A minibinder for vacuolar protein-sorting-associated protein 25

Our target is vacuolar protein-sorting-associated protein 25, from Microbotryomycetes: MQTQPTASSTGGSSLATKSSNGVRGSKGESLKLSLQPMTTSTGFVFPSLYSFPPFFTQQPTESTWSHQRSQWTTLILAYARHHRIFRFDISEATCTHELFNNTAIKRRVNISMLRAIFNFMTSSGTAEYDTKPLKGQLPTGALVYWKTSDEWALAIYTWVKDKGLTNSIMTFWELTEANEVETAEFYQLHETILRKALEILARQGKCQVFRGVGEDGDGVKFA

We start from this 65-residue minibinder: MEVSRKDFEEMLEELEKLGDKDEDHKDLLEVLKNILKNNPDDKIPISPSFFKFIWYQYQDFIEEV

Folding the sequences together gives this model.
Amino acid sequence: MQTQPTASSTGGSSLATKSSNGVRGSKGESLKLSLQPMTTSTGFVFPSLYSFPPFFTQQPTESTWSHQRSQWTTLILAYARHHRIFRFDISEATCTHELFNNTAIKRRVNISMLRAIFNFMTSSGTAEYDTKPLKGQLPTGALVYWKTSDEWALAIYTWVKDKGLTNSIMTFWELTEANEVETAEFYQLHETILRKALEILARQGKCQVFRGVGEDGDGVKFA
Amino acid sequence: MEVSRKDFEEMLEELEKLGDKDEDHKDLLEVLKNILKNNPDDKIPISPSFFKFIWYQYQDFIEEV
Repeated sequence: MQTQPTASSTGGSSLATKSSNGVRGSKGESLKLSLQPMTTSTGFVFPSLYSFPPFFTQQPTESTWSHQRSQWTTLILAYARHHRIFRFDISEATCTHELFNNTAIKRRVNISMLRAIFNFMTSSGTAEYDTKPLKGQLPTGALVYWKTSDEWALAIYTWVKDKGLTNSIMTFWELTEANEVETAEFYQLHETILRKALEILARQGKCQVFRGVGEDGDGVKFA
Repeated sequence: MEVSRKDFEEMLEELEKLGDKDEDHKDLLEVLKNILKNNPDDKIPISPSFFKFIWYQYQDFIEEV
């Protein structure tokens, strides 16, 4: 069962916690390899560039590398949106995942290139490291923004209005983890991203965030 | 987008003149050969981002003197 867009695991989870699904790859036919997109068992469509072996090796010339990393950024965000992934581990294990490892052509992104891609994504605002590196240490994970904080704010507020949930207090858990939100794009949204979205709404007068009471954690009331 | 078959043929010819360079050169040669083998028409459909990558790699090899 490979229906990915539902709340099945992509919400709030890092890539490292998802089992690789659909890596039982379509055998890339050499006759059509360079010109055809590849559809996975989950319905995600890899672009034809995914079948081009040099796409997986960091290119030495800056103009080529700039195009390459832009295309990797686009692919990573599209894959994360399809599977509802908000965070990637930056690790050797991630390099073995189907997103970064095309077994049909026996090519994968190595850890050095993976780090370079995410470093570019953080500098361009499409990712954010989730750990503060100590001196001599490298980041181990990054949040990805396949929607901006403004887009998340709109998505959440629209959902709340459609459900008639204004003027009642919801916990952050109810907003992101309850059964009623399993089909929403923000199901299991990473708390850092959630807070940014709610801050935007609060500045617009559309919600108020409350600190937790007892064991319940923080909550929000939408206007 | 559509790219002329002749453009791919010229790229392949120029890249073959360089002899062995590295694995990326070998991969680019094989991809160009597959494109030409699989697309008999004079105009070959290809995504713009893919062609741009091919073209940049081609230029990187050709201008490496």

Every structure and binding effect here is computed rather than measured. The site centres on a hydrophobic patch formed by the target's Leu49, Phe52, Pro53 and Pro54. Around it, the target offers Leu33 and Leu35 on a loop, along with polar Gln59, Thr61, Thr64, His67, Gln71 and Arg107. The binder meets this surface with its second and third helices. Each mutant is built on, and compared with, the best design so far, which I call the working design.

We begin with Gln57→Leu, in the binder's third helix, and predicted binding goes up. The glutamine rests against the target's Phe52 and Pro54 and hydrogen-bonds to its Gln59. Leucine gives up that bond but keeps both rings as neighbours, while binder Val31 picks up target Leu33. A nonpolar side chain probably suits these rings better than an amide does. Leu57 joins the working design.

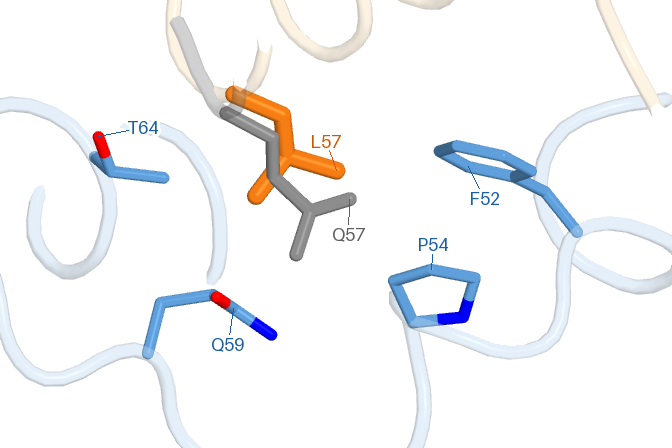
Gln57→Leu, with the old side chain in gray, the new in orange, and target Phe52, Pro54, Gln59 and Thr64 in blue. Only one of the repeated predictions is pictured each time, with dashes for its possible hydrogen bonds; the discussion ignores those that don't recur across predictions.

Glu23→Gln, in the second helix, leaves predicted affinity about as it is. Removing the charge turns a salt bridge with target Arg107 into a glancing contact, and binder Val31 loses target Leu33. The bridge may be dispensable because binder Asp27 also pairs with that arginine. We keep Glu23.

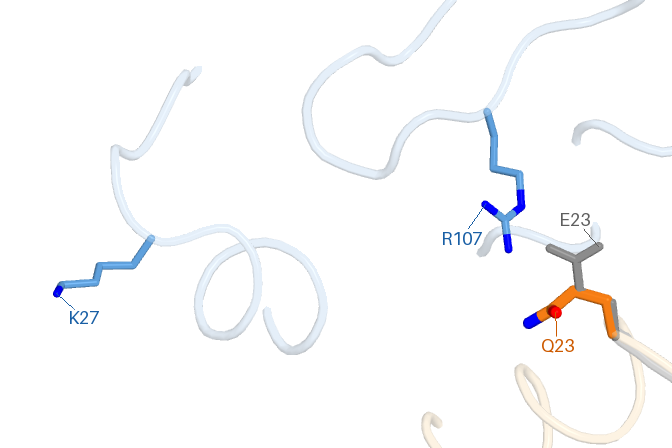
Glu23→Gln, with target Lys27 and Arg107.

The mutant Ile35→Thr is classed by the prediction as strongly affinity-reducing. Both side chains reach from the second helix to target Leu35, but threonine is shorter and brings a hydroxyl to a nonpolar partner. That mismatch may be the cost. Binder Glu23 also loses its salt bridge, though we have just seen that tolerated, so the contacts hardly explain so large a drop.

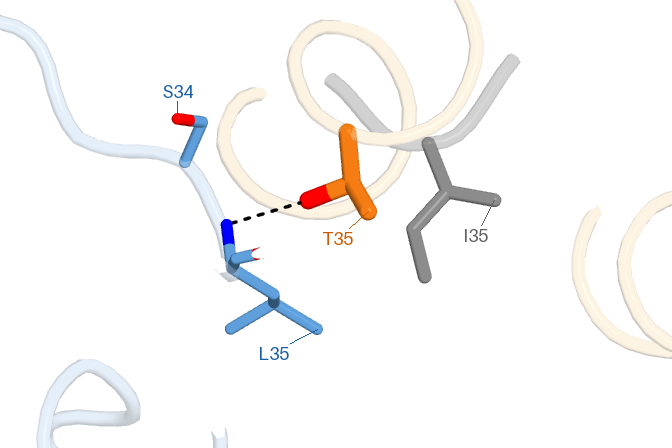
Ile35→Thr, with target Ser34 and Leu35.

Swapped into the working design, Phe50→Leu and Leu57→Arg severely impair modelled binding. Beforehand, binder Phe50 nestles among the target's Leu35, Ser48, Leu49 and Phe52, and binder Leu57 covers target Phe52 and Pro54. The mutant cannot be placed reliably, so its contacts are unknown. Losing an aromatic ring or bringing a charge to the hydrophobic patch could each be responsible.

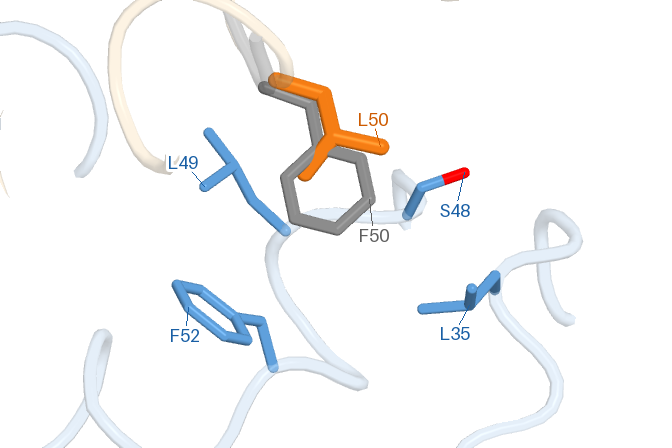
Phe50→Leu laid onto the earlier design's pose, with target Leu35, Ser48, Leu49 and Phe52.

With Glu30→Asp, predicted binding moves in neither direction to speak of. This second-helix glutamate only grazes the target's Lys32 and Leu33, and the shorter aspartate makes no lasting contact. There seems to be little to lose here, and Glu30 stays.

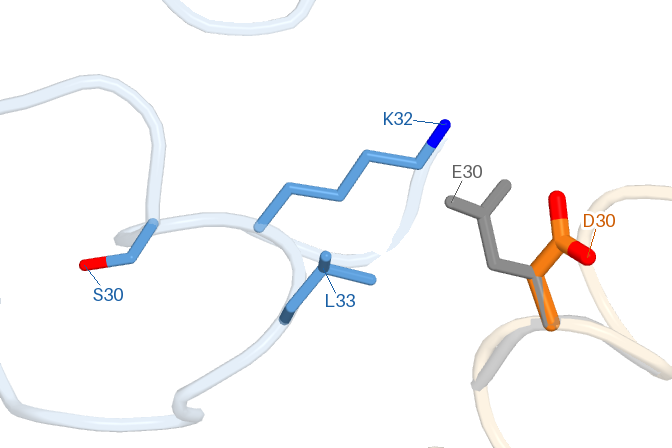
Glu30→Asp, with target Ser30, Lys32 and Leu33.

Val31→Ala together with Phe53→Met greatly weakens predicted affinity. Binder Val31 lies against target Leu33 and Phe52, whereas alanine merely brushes the leucine. In the third helix, methionine retains the phenylalanine's contacts with target Leu49, His67 and Gln68, but loses Phe52, Pro54, Phe55 and Gln59. The binder's Glu23 and Asp24 also lose contacts. Both substitutions withdraw from target Phe52, which plausibly matters, but we cannot divide the blame.

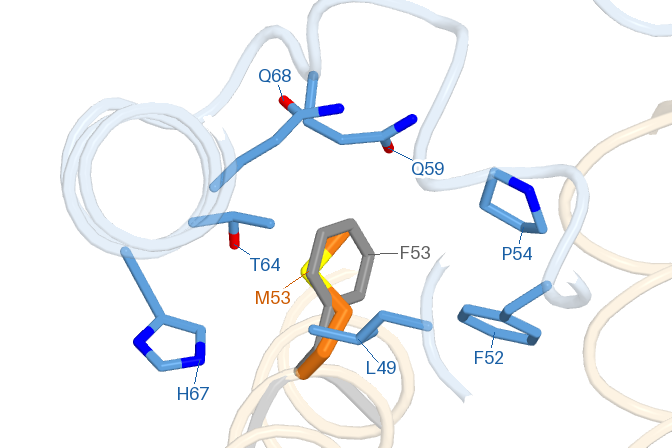
Phe53→Met, with target residues including Leu49, Phe52, Pro54, His67 and Gln68.

Next comes Phe50→Ile with Ile54→Val, a mutant computed to be strongly affinity-reducing. Isoleucine at binder position 50 still meets target Ser48 and Leu49, but no longer reaches Leu35 or Phe52. Valine at 54, a helical turn along, stays on target Phe52. Elsewhere, packing is lost at target Pro54 and Gln71. I suspect the missing ring, although the smaller valine may contribute.

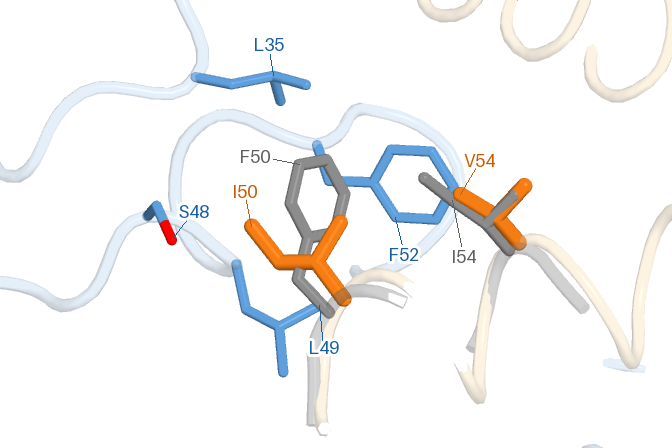
Phe50→Ile and Ile54→Val, with target Leu35, Ser48, Leu49 and Phe52.

Put into the working design alone, Leu57→Trp sharply impairs predicted binding. Where leucine fits against target Phe52 and Pro54, tryptophan yields no trustworthy bound arrangement. Hydrophobicity alone is apparently insufficient, and the double ring is probably too bulky for this space. Leu57 remains.

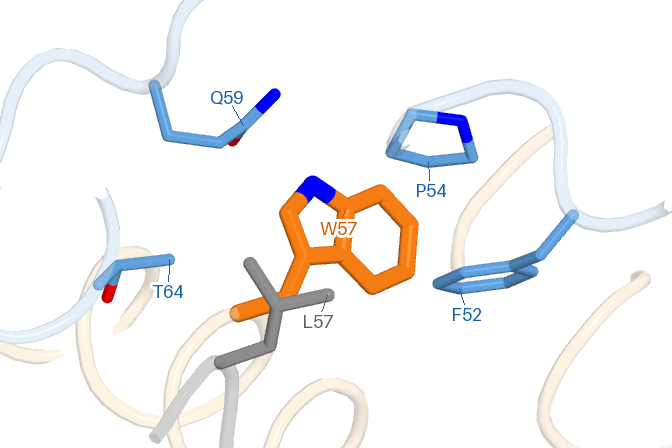
Leu57→Trp, with target Phe52, Pro54, Gln59 and Thr64.

For Tyr56→Thr, the direction of predicted binding is steeply downward. The third-helix tyrosine spans the target's Thr64 and His67. Threonine touches only the first of these, and the binder shifts on the target. The broad ring may act as a brace against this target helix, which a short side chain cannot replace.

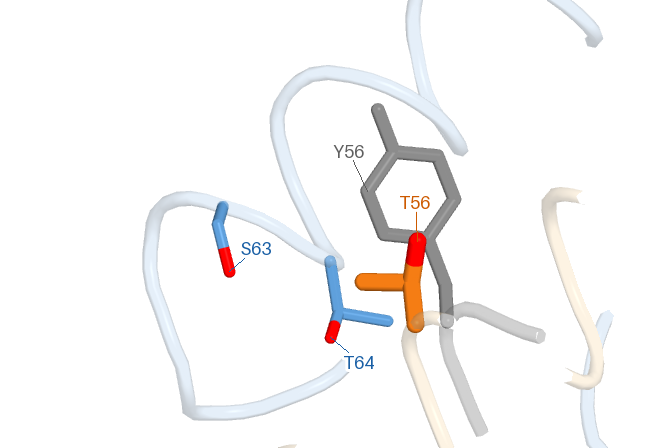
Tyr56→Thr, with the old binder laid onto the new pose beside target Ser63 and Thr64.

Ser49→Asn with Asp60→Leu weakens expected affinity by a wide margin. These positions lie far apart along the third helix: binder Ser49 hydrogen-bonds to target His67 and Gln71, and binder Asp60 to target Thr61 and Thr64. Leucine's side chain cannot make such bonds, and asparagine has a different reach from serine. Either anchor may be disturbed, but the mutant's placement is too uncertain to tell.

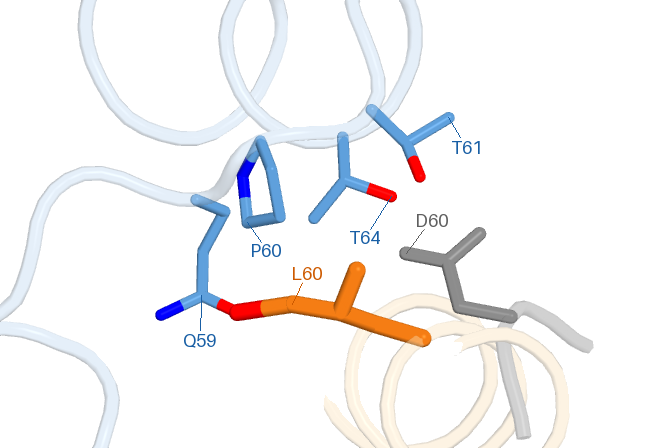
Asp60→Leu, with target Gln59, Pro60, Thr61 and Thr64.

Back in the second helix, Asp24→Tyr with Asp27→Glu is predicted to fall in the affinity-reducing class. Tyrosine leans on target Thr57, giving up the aspartate's hydrogen bond to target Gln59 and contact with Pro54. Glutamate preserves the packing on target Pro53 and Pro54 and the salt bridge to Arg107. The binder shifts, gaining contacts at target Leu33, but its Leu28 leaves target Phe52 and its Glu23 loses the arginine. The larger side chains may be nudging the helix out of place.

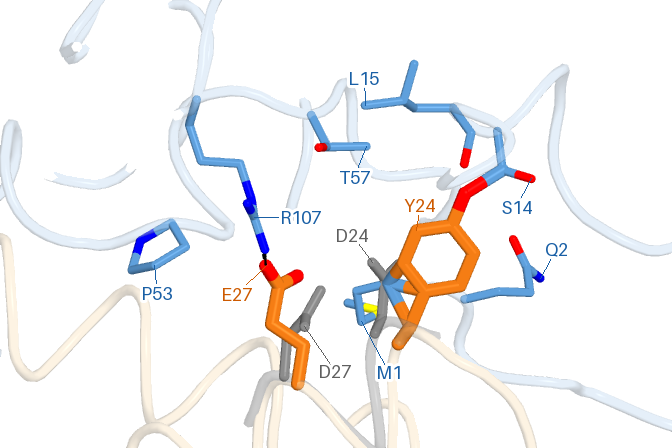
Asp24→Tyr and Asp27→Glu, with the old binder laid onto the new pose and target residues including Pro53, Thr57 and Arg107.

Introduced together, Ser49→Pro and Phe53→Met boost modelled binding. Proline keeps the backbone hydrogen bond to target His67 and still touches Gln71, though without serine's bond to it. Methionine contacts target Leu49, Phe52, Thr64, His67 and Gln68, letting go of Pro54, Phe55 and Gln59. Binder Ser47 gains a hydrogen bond to target Ser48. Proline may steady the beginning of the third helix, and notice that methionine now reaches target Phe52, as it does not when paired with Val31→Ala. Neither substitution earns the credit alone, and both enter the working design.

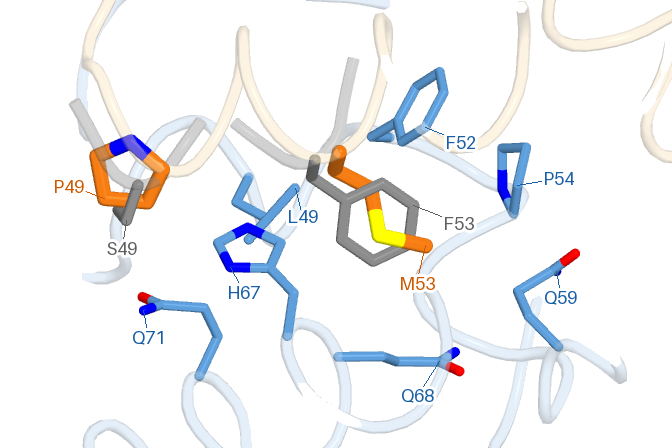
Ser49→Pro and Phe53→Met, with target residues including Leu49, Phe52, His67, Gln68 and Gln71.

With Asn34→Val, predicted binding stays roughly level. The second-helix asparagine only skims target Leu33, while valine settles against both Leu33 and Leu35. Target Leu35 also gains binder Val31 but loses binder Ile46, so the changes may cancel. We keep Asn34.

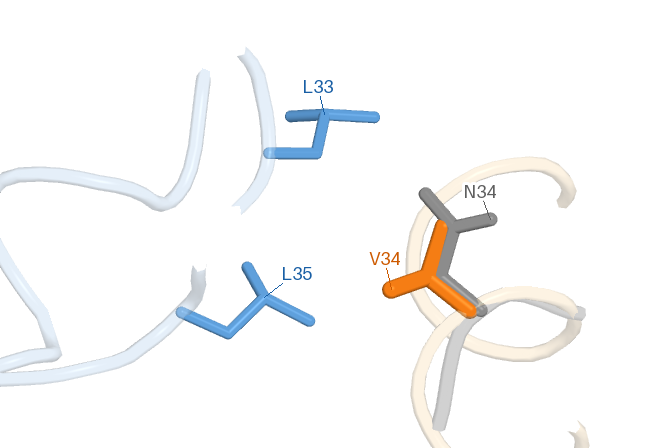
Asn34→Val, with the old binder laid onto the new pose beside target Leu33 and Leu35.

Lys26→Ile with Lys52→Thr leaves computed affinity essentially unchanged. Binder position 26 has no persistent target partner with either residue, and threonine at 52 rests on target His67 as lysine does. Binder Met53 trades target Thr64 for Phe55. Neither charge appears important, and the pair is not carried forward.

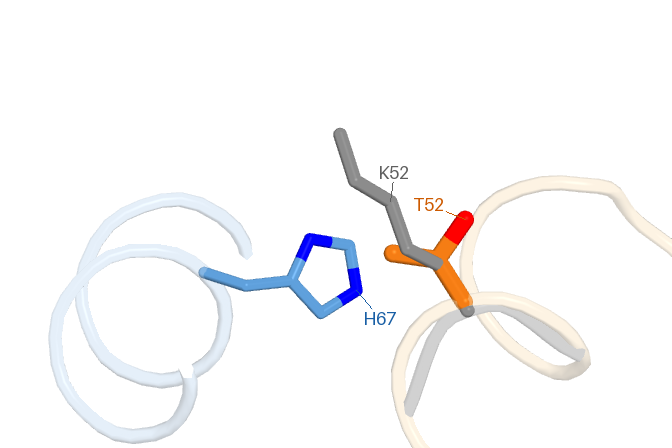
Lys52→Thr, with target His67.

The mutant carrying Leu28→Thr and Val31→Ala ranks as affinity-reducing in the prediction. Binder position 28 leaves target Phe52 and only grazes Pro54, while position 31 keeps target Phe52 but loses Leu33. Binder Ser47 loses its hydrogen bond, and new contacts from binder Leu57 to target Gln59 and Thr64 do not compensate. The likely cost is a thinner hydrophobic face on the second helix.

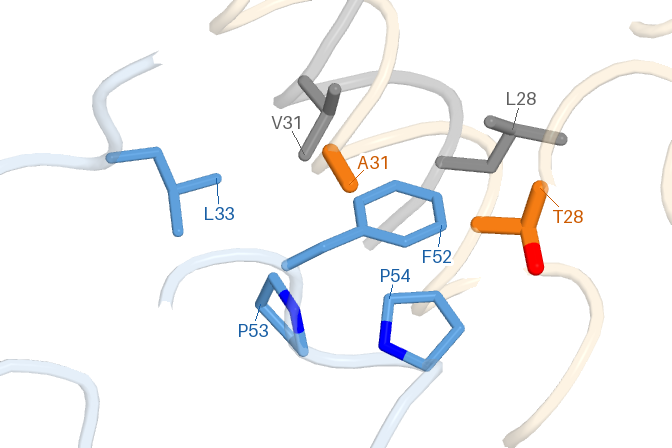
Leu28→Thr and Val31→Ala, with target Leu33, Phe52, Pro53 and Pro54.

Swapped into the working design, Ile54→Met and Leu57→Tyr impair predicted binding. Both positions keep target Phe52, and 57 keeps target Pro54, so the local contacts offer no explanation. The changes show up in the second helix, where binder Glu23 exchanges its salt bridge for a backbone hydrogen bond, binder Asp24 switches from target Gln59 to Thr57 and Arg107, and binder Asp27 leaves target Pro54. Added bulk may be unsettling this acidic cluster.

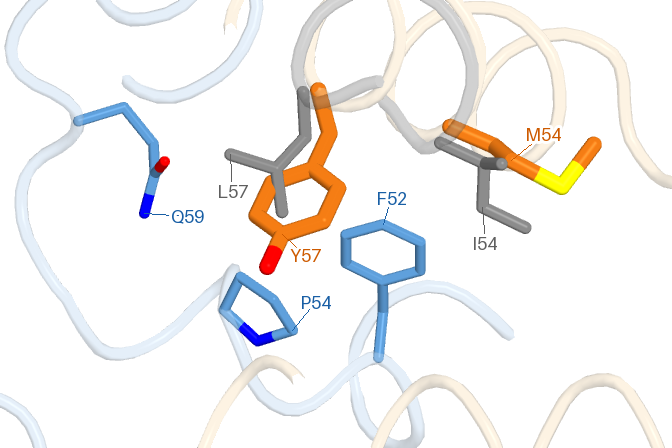
Ile54→Met and Leu57→Tyr, with target Phe52, Pro54 and Gln59.

The best design overall therefore carries Ser49→Pro, Phe53→Met and Gln57→Leu. It is predicted to bind far better than the start, with a confidently modelled interface.

Here is its sequence: MEVSRKDFEEMLEELEKLGDKDEDHKDLLEVLKNILKNNPDDKIPISPPFFKMIWYLYQDFIEEV

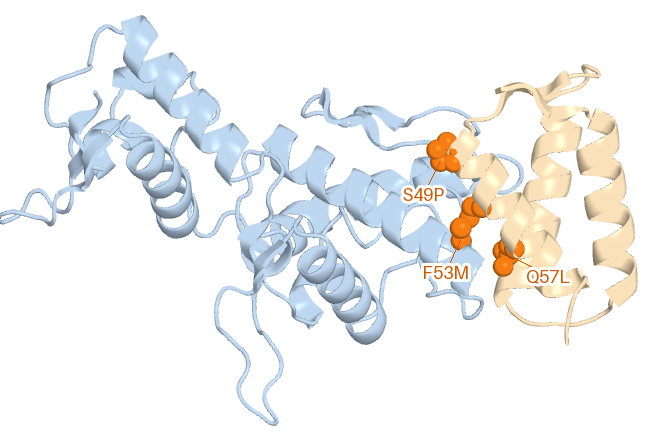
The whole final complex, with the target in pale blue, the binder in pale orange and the side chains that differ from the start as orange spheres.

So what does this target want? The predictions favor a close hydrophobic fit around its Phe52, supplied by the binder's Leu28, Val31, Phe50, Met53, Ile54 and Leu57. Leucine is the preferred residue among those tried at 57, and methionine at 53 is favored in the company of Pro49 and Val31. They also favor nonpolar Ile35 on the binder facing target Leu35, and the ring of binder Tyr56 across target Thr64 and His67.

At the rim, the favored design keeps its Asp24 bonded to target Gln59, its Asp27 paired with target Arg107, and its Asp60 bonded to target Thr61 and Thr64, although none is tested alone. Binder positions 23, 26, 30, 34 and 52 tolerate the substitutions tried. The predictions argue against threonine at 35 or 56 and tryptophan at 57. Less certainly, since the evidence comes from pairs, they also discourage arginine or tyrosine at 57 and smaller side chains at 28, 31 or 50.